Target, a TF-B3 domain-containing protein from Salicaceae: MEVLMEKKLSQTDIEYRLAFPTSSLRAFPMPEGETAVYFEATDTLENEWNFRLSIRGENDRYTKPVITGDWLQFVRDKGLKVGDKIFLTREEGVNGVRYSIRAERKIFKVWANVQ

Starting nanobody (VHH) binder, numbered sequentially: QVQLQESGGGLVQAGGSLRLSCTTSGFTFSDYALSWFRQAPGEEREFVGAIRGNGGNIDYADSVKGRFTISRDNAKNTFYLQMNSLKTEDTAVYYCAAMLRVNGTGRKEDFYKYWGQGTQVTVSS

Here is the predicted structure of the unmutated complex.
């Protein structure tokens, strides 16, 4: 199991798109001419979410990668708020790579799962 | 530059068979989800089925399951829709489509970036 992202959500993450760490971009190789790739991730209730990972590469330099697609629907479905923590993980399965997404919220100094 | 082109459409009697081809260029199959959609006159475009270019994950709409088979030939950059036991309600323009995707397939047409121009399939009674 590989952790691709563990971060606290910003206001921009809640309202527009999820900023994605450049260090994990290697998990999503893009052929020349492509600036976005789709993947499906499964939440803790076994619902599937179709996310779009994109880079807005002007010239040969990377810009900050972002996740869109179903992201805002996921935020609304889970009632996510600024400061909630998101986890995106990857593992190899018998039928190829699998992605999992989950969230936690801090309640009285303890992180608890957001279902 | 990515391009997709359907071929193999035509007129066929109900109960018959037809094989569609989608010839592609400008991408490596293994990185993509490859799909067929169809649109009857006056209807919205609907998902028929999809396959991953690496051969994993095959998905079919309930209306065609058991009758249609999707396959691929990576050496020819071509994927296929074998349609058996055709019904008059299978009459439609059939489109092939592709998207860059690392796992699974997708049923929503809005996710597919690349599209062919379509080929007409007409099933007569």
């Amino acid at each position: 199991m590989e952790v691709l992202m563990e971060k606290k959500l910003s206001q921009t993450d809640i309202e527009y798109r999820l900023a994605f760490p450049t260090s994990s971009l290697r998990a999503f190789p893009m052929p020349e001419g492509e600036t976005a790739v789709y993947f499906e991730a499964t939440d803790t209730l076994e619902n599937e979410w179709n996310f779009r990972l994109s880079i807005r590469g002007e010239n040969d330099r990377y810009t900050k990668p972002v996740i869109t697609g179903d992201w805002l629907q996921f935020v609304r479905d889970k009632g996510l708020k600024v400061g909630d923590k998101i986890f995106l993980t990857r593992e190899e399965g018998v039928n190829g790579v699998r992605y999992s997404i989950r969230a936690e919220r801090k309640i009285f100094k303890v992180w608890a799962n957001v279902q | 530059q990515v391009q997709l082109q359907e071929s193999g459409g035509g007129l066929v009697q109900a109960g018959g068979s037809l094989r569609l081809s989608c010839t592609t260029s400008g991408f490596t199959f293994s990185d993509y989800a490859l799909s067929w959609f169809r649109q009857a006159p006056g209807e919205e475009r609907e998902f028929v089925g999809a396959i991953r270019g690496n051969g994993g994950n095959i998905d079919y709409a309930d209306s065609v399951k058991g009758r249609f088979t999707i396959s691929r030939d990576n050496a020819k950059n071509t994927f296929y829709l074998q349609m058996n036991s055709l019904k008059t309600e299978d009459t439609a323009v059939y489109y092939c489509a592709a998207m860059l995707r690392v796992n699974g397939t997708g049923r929503k047409e809005d996710f597919y970036k690349y599209w062919g121009q379509g080929t007409q399939v007409t099933v007569s009674s």

All structures and effects on binding are computed predictions, not measurements.

## Design 1

The binder receives p.Asn103Arg + p.Phe111Gln in CDR3. Asn103 hydrogen-bonds to the target's Glu40 backbone and contacts its Glu40 and Tyr99; Phe111 rests against target Tyr38 and Asn50. Predicted verdict: a large loss. No reliable binding arrangement emerges, and the two replacements' effects cannot be separated.

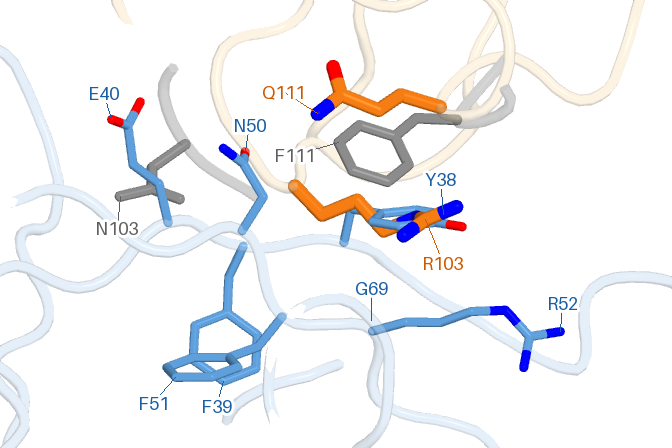
The p.Asn103Arg + p.Phe111Gln variant is overlaid on the parent pose near target Tyr38, Glu40 and Asn50, with old side chains gray, new ones orange and target residues blue. Here and below, any dashes link polar atoms that lie close in one sampled model; only those that persist from model to model count as bonds in the text.

## Design 2

In p.Asp31Phe + p.Arg101Leu, the original CDR1 aspartate has no stable contact, while the CDR3 arginine lies against target Tyr38 and hydrogen-bonds to target Asn50. The target is predicted to be bound worse than by the parent sequence. Phe31 meets target Pro31 and binder Lys108 reaches target Asn50, but Leu101 retains only target Tyr38, and binder Val102 leaves target Phe28 and Phe39. The lost hydrogen bond and packing may outweigh the additions.

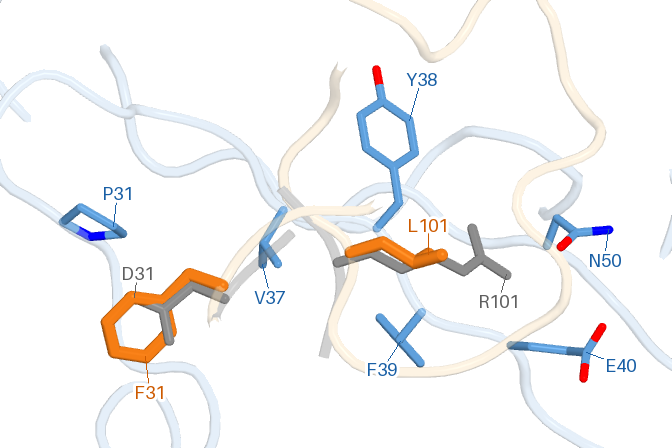
Replacements p.Asp31Phe + p.Arg101Leu appear with target Pro31, Tyr38 and Asn50.

## Design 3

Replacement p.Gly104Leu alters a CDR3 glycine that grazes target Glu40. If it were made, binding would probably be severely compromised. The binder cannot be placed reliably, perhaps because the loop needs glycine's small size or backbone flexibility.

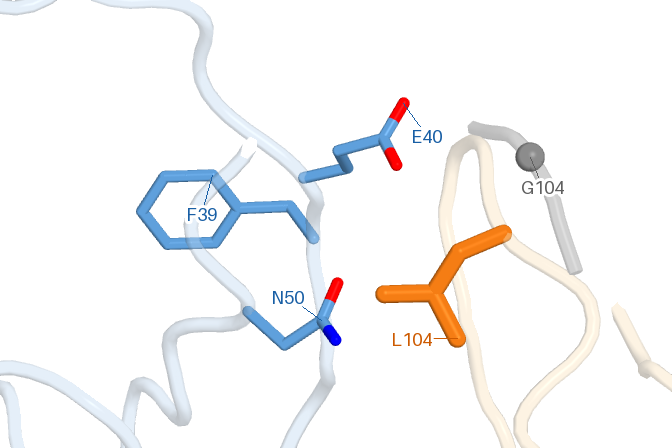
Replacement p.Gly104Leu appears with target Phe39, Glu40 and Asn50.

## Design 4

Replacement p.Asn103Trp changes only the asparagine that meets target Glu40 and Tyr99. Predicted affinity: greatly worsened. No dependable complex forms, suggesting that an indole is too bulky where a small amide reaches the target backbone.

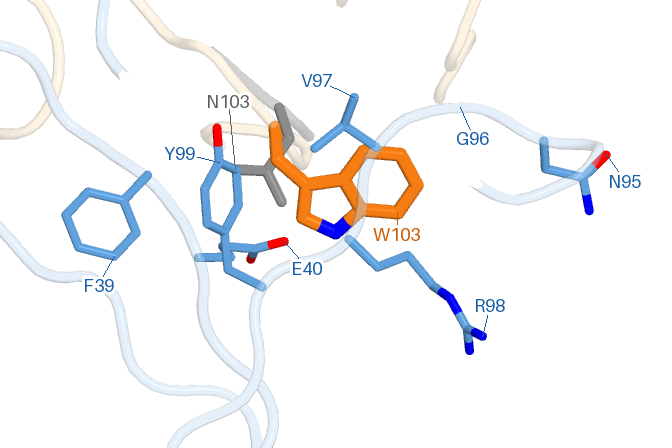
Replacement p.Asn103Trp appears with target Glu40, Val97 and Tyr99.

## Design 5

Replacement p.Leu100Met alters a CDR3 leucine that nestles among target Met30, Pro31, Glu34 and Val37 and shares a backbone hydrogen bond with target Tyr38. Computed verdict: a loss. Met100 touches target Pro29, Pro31 and Val37 without that bond. Binder Tyr32 also loses target Glu34, and binder Val102 loses target Phe39. The flexible, unbranched methionine may seat the loop less well.

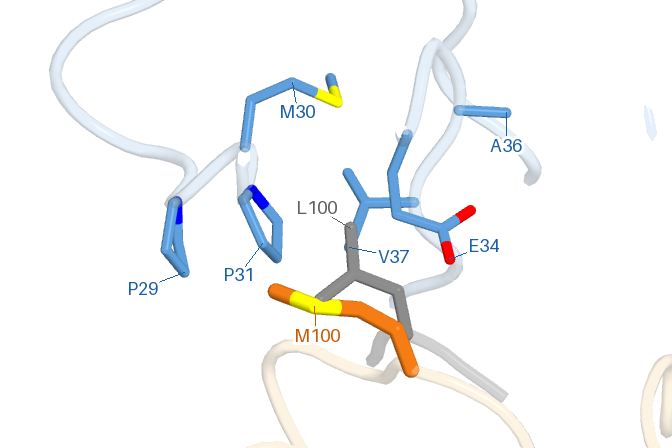
Replacement p.Leu100Met appears with target Pro29, Pro31 and Val37.

## Design 6

Replacement p.Tyr114Arg removes a CDR3 tyrosine that leans on and hydrogen-bonds to target Glu34. The target is expected to be bound worse than by the parent sequence. Arg114 forms a salt bridge with that glutamate while binder Lys113 loses its own, so the design apparently gives up the ring's packing for no additional ion pair.

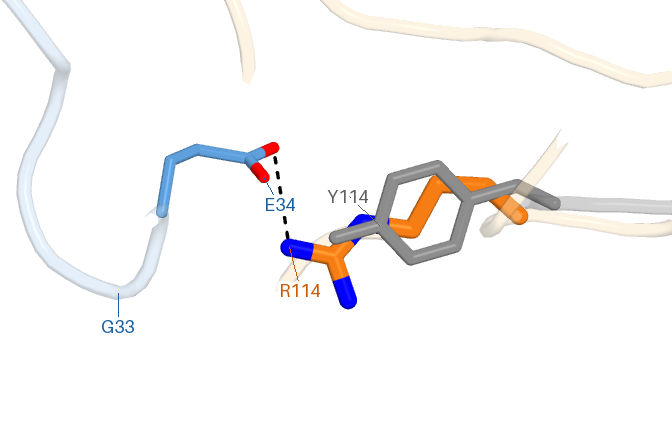
Replacement p.Tyr114Arg appears with target Gly33 and Glu34.

## Design 7

Replacement p.Tyr32Ser shortens a CDR1 residue that also contacts and hydrogen-bonds to target Glu34. With this change, modelled binding is severely compromised. The binder's placement becomes uncertain. Serine keeps a hydroxyl but probably lacks the reach and packing surface of tyrosine.

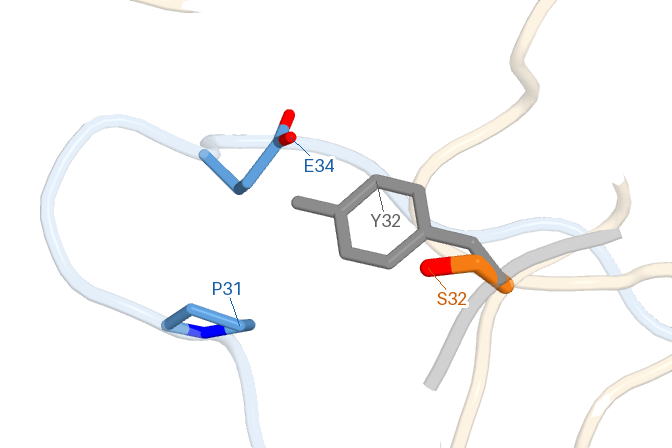
The p.Tyr32Ser variant is overlaid on the parent pose near target Pro31 and Glu34.

## Design 8

Replacement p.Asn103Thr exchanges the amide beside target Glu40 and Tyr99 for a branched alcohol. Predicted affinity: worsened. Thr103 keeps the bond to the target backbone and the contact with target Tyr99, but no longer rests against target Glu40, and binder Val102 loses target Phe39. Shape seems to matter alongside hydrogen bonding.

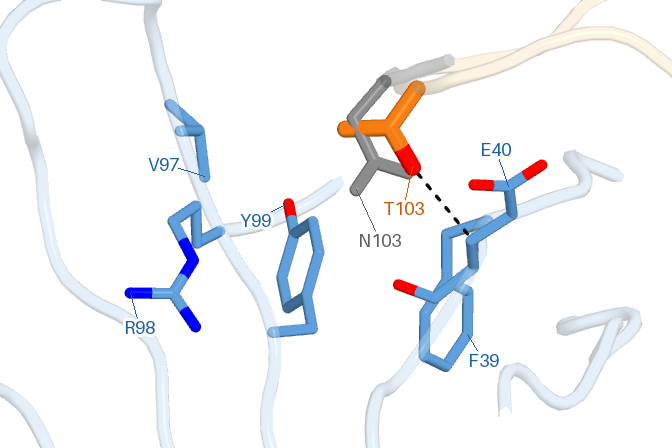
Replacement p.Asn103Thr appears with target Phe39, Glu40 and Tyr99.

## Design 9

Replacement p.Met99Pro alters a CDR3 methionine lying against target Tyr38. Predicted verdict: a loss. Pro99 makes no lasting contact, and the binder shifts, its Gly26 and Arg52 hydrogen-bonding to the backbones of target Glu32 and Asn95, respectively. Binder Tyr32 loses target Glu34, and binder Leu100 loses target Met30. Proline's constrained backbone may redirect the loop.

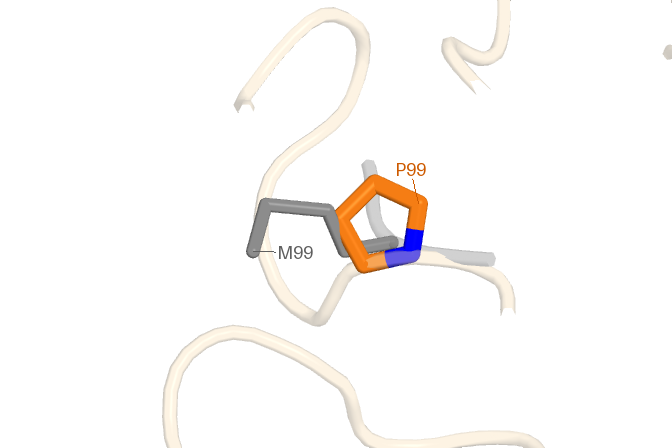
Replacement p.Met99Pro appears with the parent binder overlaid on the new pose and no target residue close enough to draw.

## Design 10

Replacement p.Asn103Tyr puts a phenol where asparagine engages target Glu40 and Tyr99. The target is predicted to be bound far worse than by the parent sequence. As with tryptophan, no trustworthy arrangement results, suggesting that even a ring able to hydrogen-bond fits poorly.

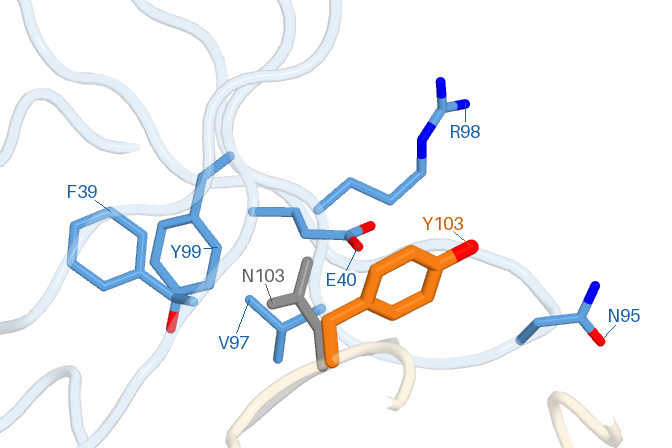
Replacement p.Asn103Tyr appears with target Glu40, Val97 and Tyr99.

## Design 11

In p.Leu100Arg + p.Arg101Ile, the original leucine contacts target Met30, Pro31, Glu34 and Val37, and the original arginine engages target Tyr38 and Asn50. If both were replaced, binding would be expected to suffer. Arg100 keeps the backbone bond to target Tyr38 and adds a hydrogen bond to the target's Pro29 backbone, but leaves its Met30. Ile101 retains only target Tyr38. Binder Phe111 gains target Gly69, while binder Lys113 loses its salt bridge to target Glu34. Poorer nonpolar packing and the missing bond to target Asn50 could both contribute.

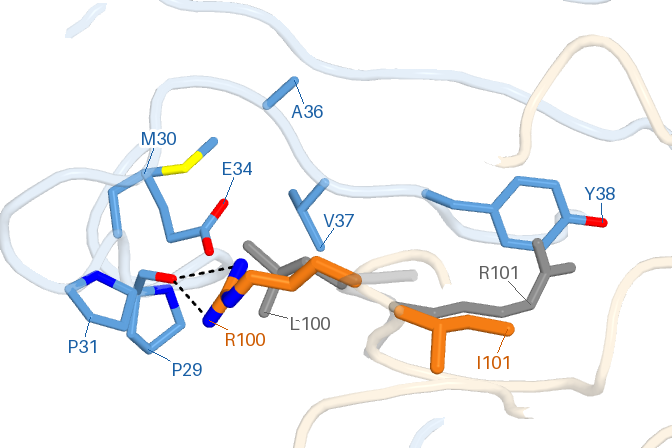
Replacements p.Leu100Arg + p.Arg101Ile appear with target Pro29, Met30, Val37 and Tyr38.

## Design 12

In CDR3, p.Thr105Val + p.Lys108Arg changes a threonine that brushes target Asn50 and a lysine with no stable partner. Predicted affinity: improved. Val105 makes no persistent contact, whereas Arg108 forms a salt bridge with target Asp70. The guanidinium's reach plausibly explains the gain, although neither replacement is tested alone. Both enter the parent sequence.

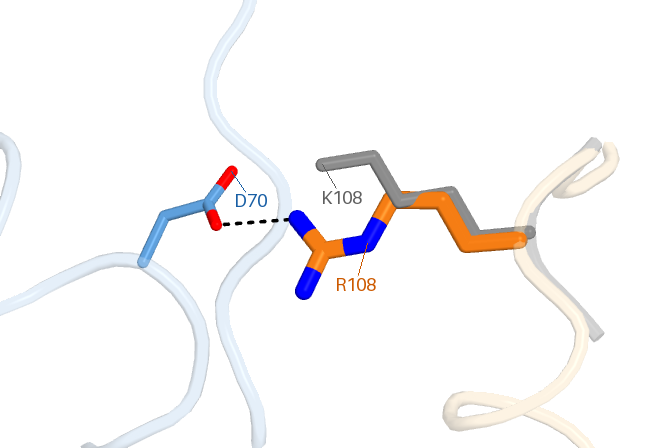
Replacement p.Lys108Arg appears with target Asp70.

## Design 13

Replacements p.Arg108Phe + p.Tyr114Arg remove the arginine paired with target Asp70 and a tyrosine bonded to target Glu34. Computed verdict: a large loss. No credible complex emerges. Because p.Tyr114Arg alone costs less in Design 6, losing the charge at binder position 108 probably adds to the damage.

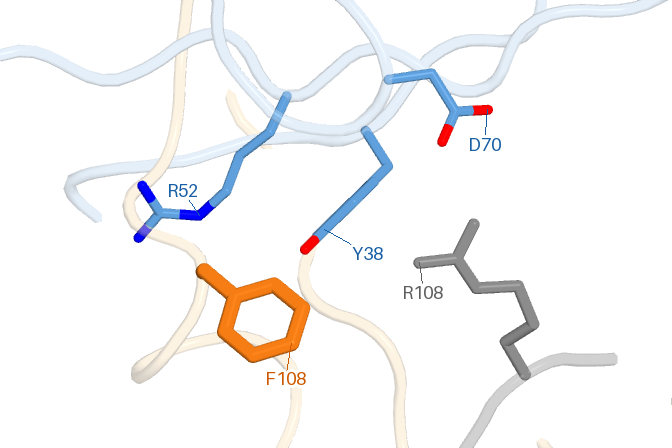
Replacement p.Arg108Phe is shown with the variant overlaid on the parent pose near target Tyr38, Arg52 and Asp70.

## Design 14

Replacement p.Phe111Glu substitutes an acid for the ring touching target Tyr38 and Asn50. The target is predicted to be bound better than by the parent sequence. Glu111 keeps only target Tyr38 and gains no partner, so the contacts do not explain the improvement. The replacement is carried forward.

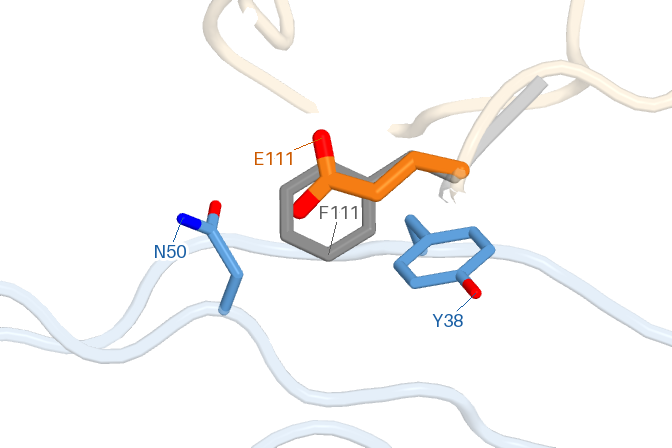
Replacement p.Phe111Glu appears with target Tyr38 and Asn50.

## Design 15

In p.Asn57Arg + p.Asn103Ser, the first asparagine, in CDR2, has no regular contact, while the second engages target Glu40 and Tyr99. With both changes, modelled binding is compromised. Arg57 forms a salt bridge with target Glu40, and binder Val102 gains target Val37. Like threonine, Ser103 keeps the backbone bond and target Tyr99 but loses packing against target Glu40, which the new ion pair may fail to offset.

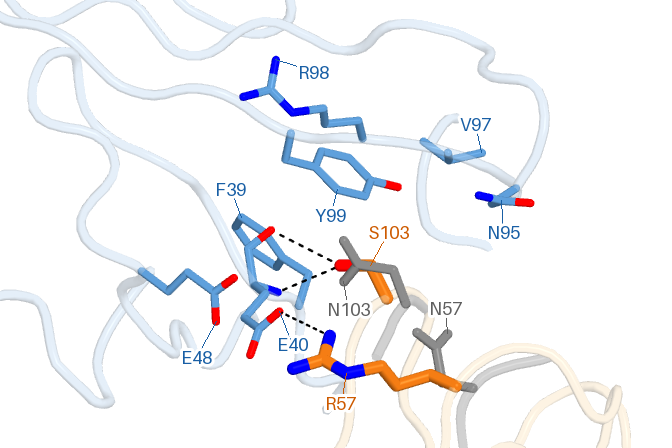
Replacements p.Asn57Arg + p.Asn103Ser appear with target Glu40, Glu48 and Tyr99.

## Design 16

Replacements p.Asn103Phe + p.Glu111Phe alter the asparagine at target Glu40 and Tyr99 and the glutamate at target Tyr38. Predicted affinity: greatly worsened. The binder finds no well-defined position. Restoring Phe111 undoes a gain, but earlier parent sequences accommodate it, making another ring at position 103 the likelier main cause.

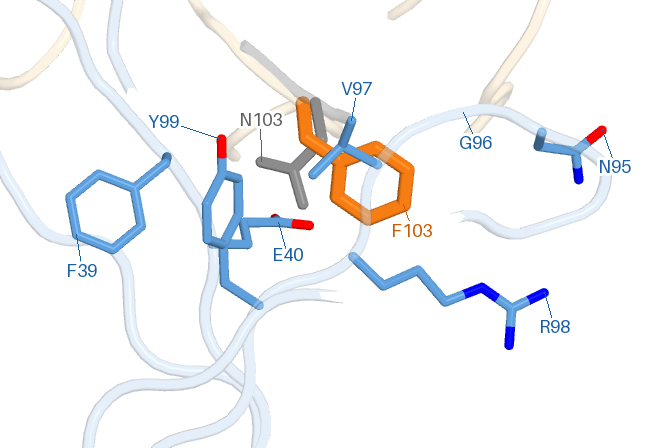
Replacement p.Asn103Phe appears with target Glu40, Val97 and Tyr99.

## Design 17

Replacement p.Asp110Arg reverses the charge of a CDR3 residue that only skims target Tyr38. Predicted verdict: a gain. Arg110 joins binder Arg108 in pairing with target Asp70. Binder Met99 gains target Ala36, and binder Glu111 gains target Asn50 but sits near the like-charged target Asp70. Binder Arg101 loses a salt bridge that it makes to target Glu40 in the parent sequence. The added attraction and packing probably outweigh these costs, and the replacement is retained.

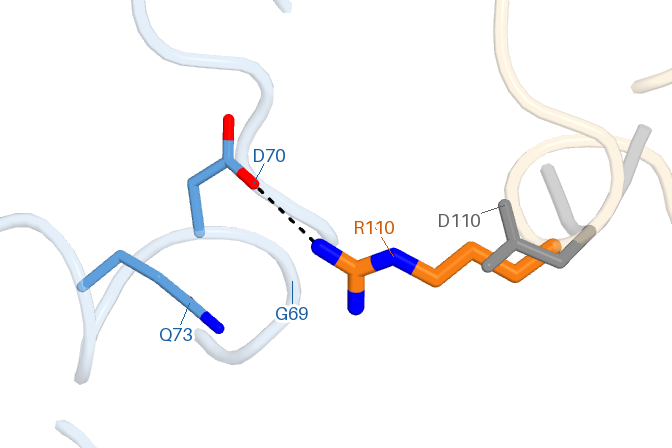
Replacement p.Asp110Arg appears with target Gly69, Asp70 and Gln73.

## Final sequence and target preferences

The best design carries p.Thr105Val + p.Lys108Arg + p.Asp110Arg + p.Phe111Glu. Its interface is modelled with confidence, and its predicted binding is far better than that of the starting nanobody.

Final sequence: QVQLQESGGGLVQAGGSLRLSCTTSGFTFSDYALSWFRQAPGEEREFVGAIRGNGGNIDYADSVKGRFTISRDNAKNTFYLQMNSLKTEDTAVYYCAAMLRVNGVGRREREYKYWGQGTQVTVSS

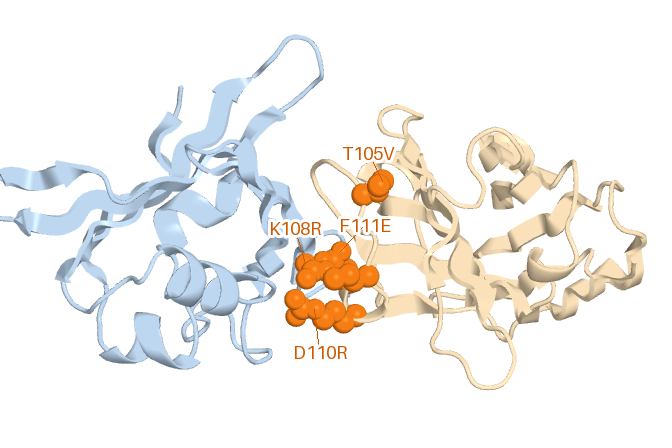
The final complex shows the target in pale blue and the binder in pale orange, with side chains that differ from the start as orange spheres.

The predictions favor a CDR3 that runs along the target's Val37 to Glu40 strand. Binder Leu100 and Val102 supply branched nonpolar side chains and backbone hydrogen bonds to target Tyr38. Binder Met99 and Arg101 lie against that tyrosine, with the arginine also bonding to target Asn50, and the compact amide of binder Asn103 suits target Glu40 and Tyr99. Two target acids provide further anchors: Glu34 engages binder Tyr32, Lys113 and Tyr114, and Asp70 pairs with binder Arg108 and Arg110. Glutamate is preferred to phenylalanine at binder position 111, for unclear reasons.

On the binder, the predictions most strongly disfavor bulky residues at 103, leucine at 104 and serine at 32. They also argue against proline at 99, methionine at 100, threonine at 103 and arginine at 114 and, less certainly, against nonpolar replacements for the arginines at 101 and 108.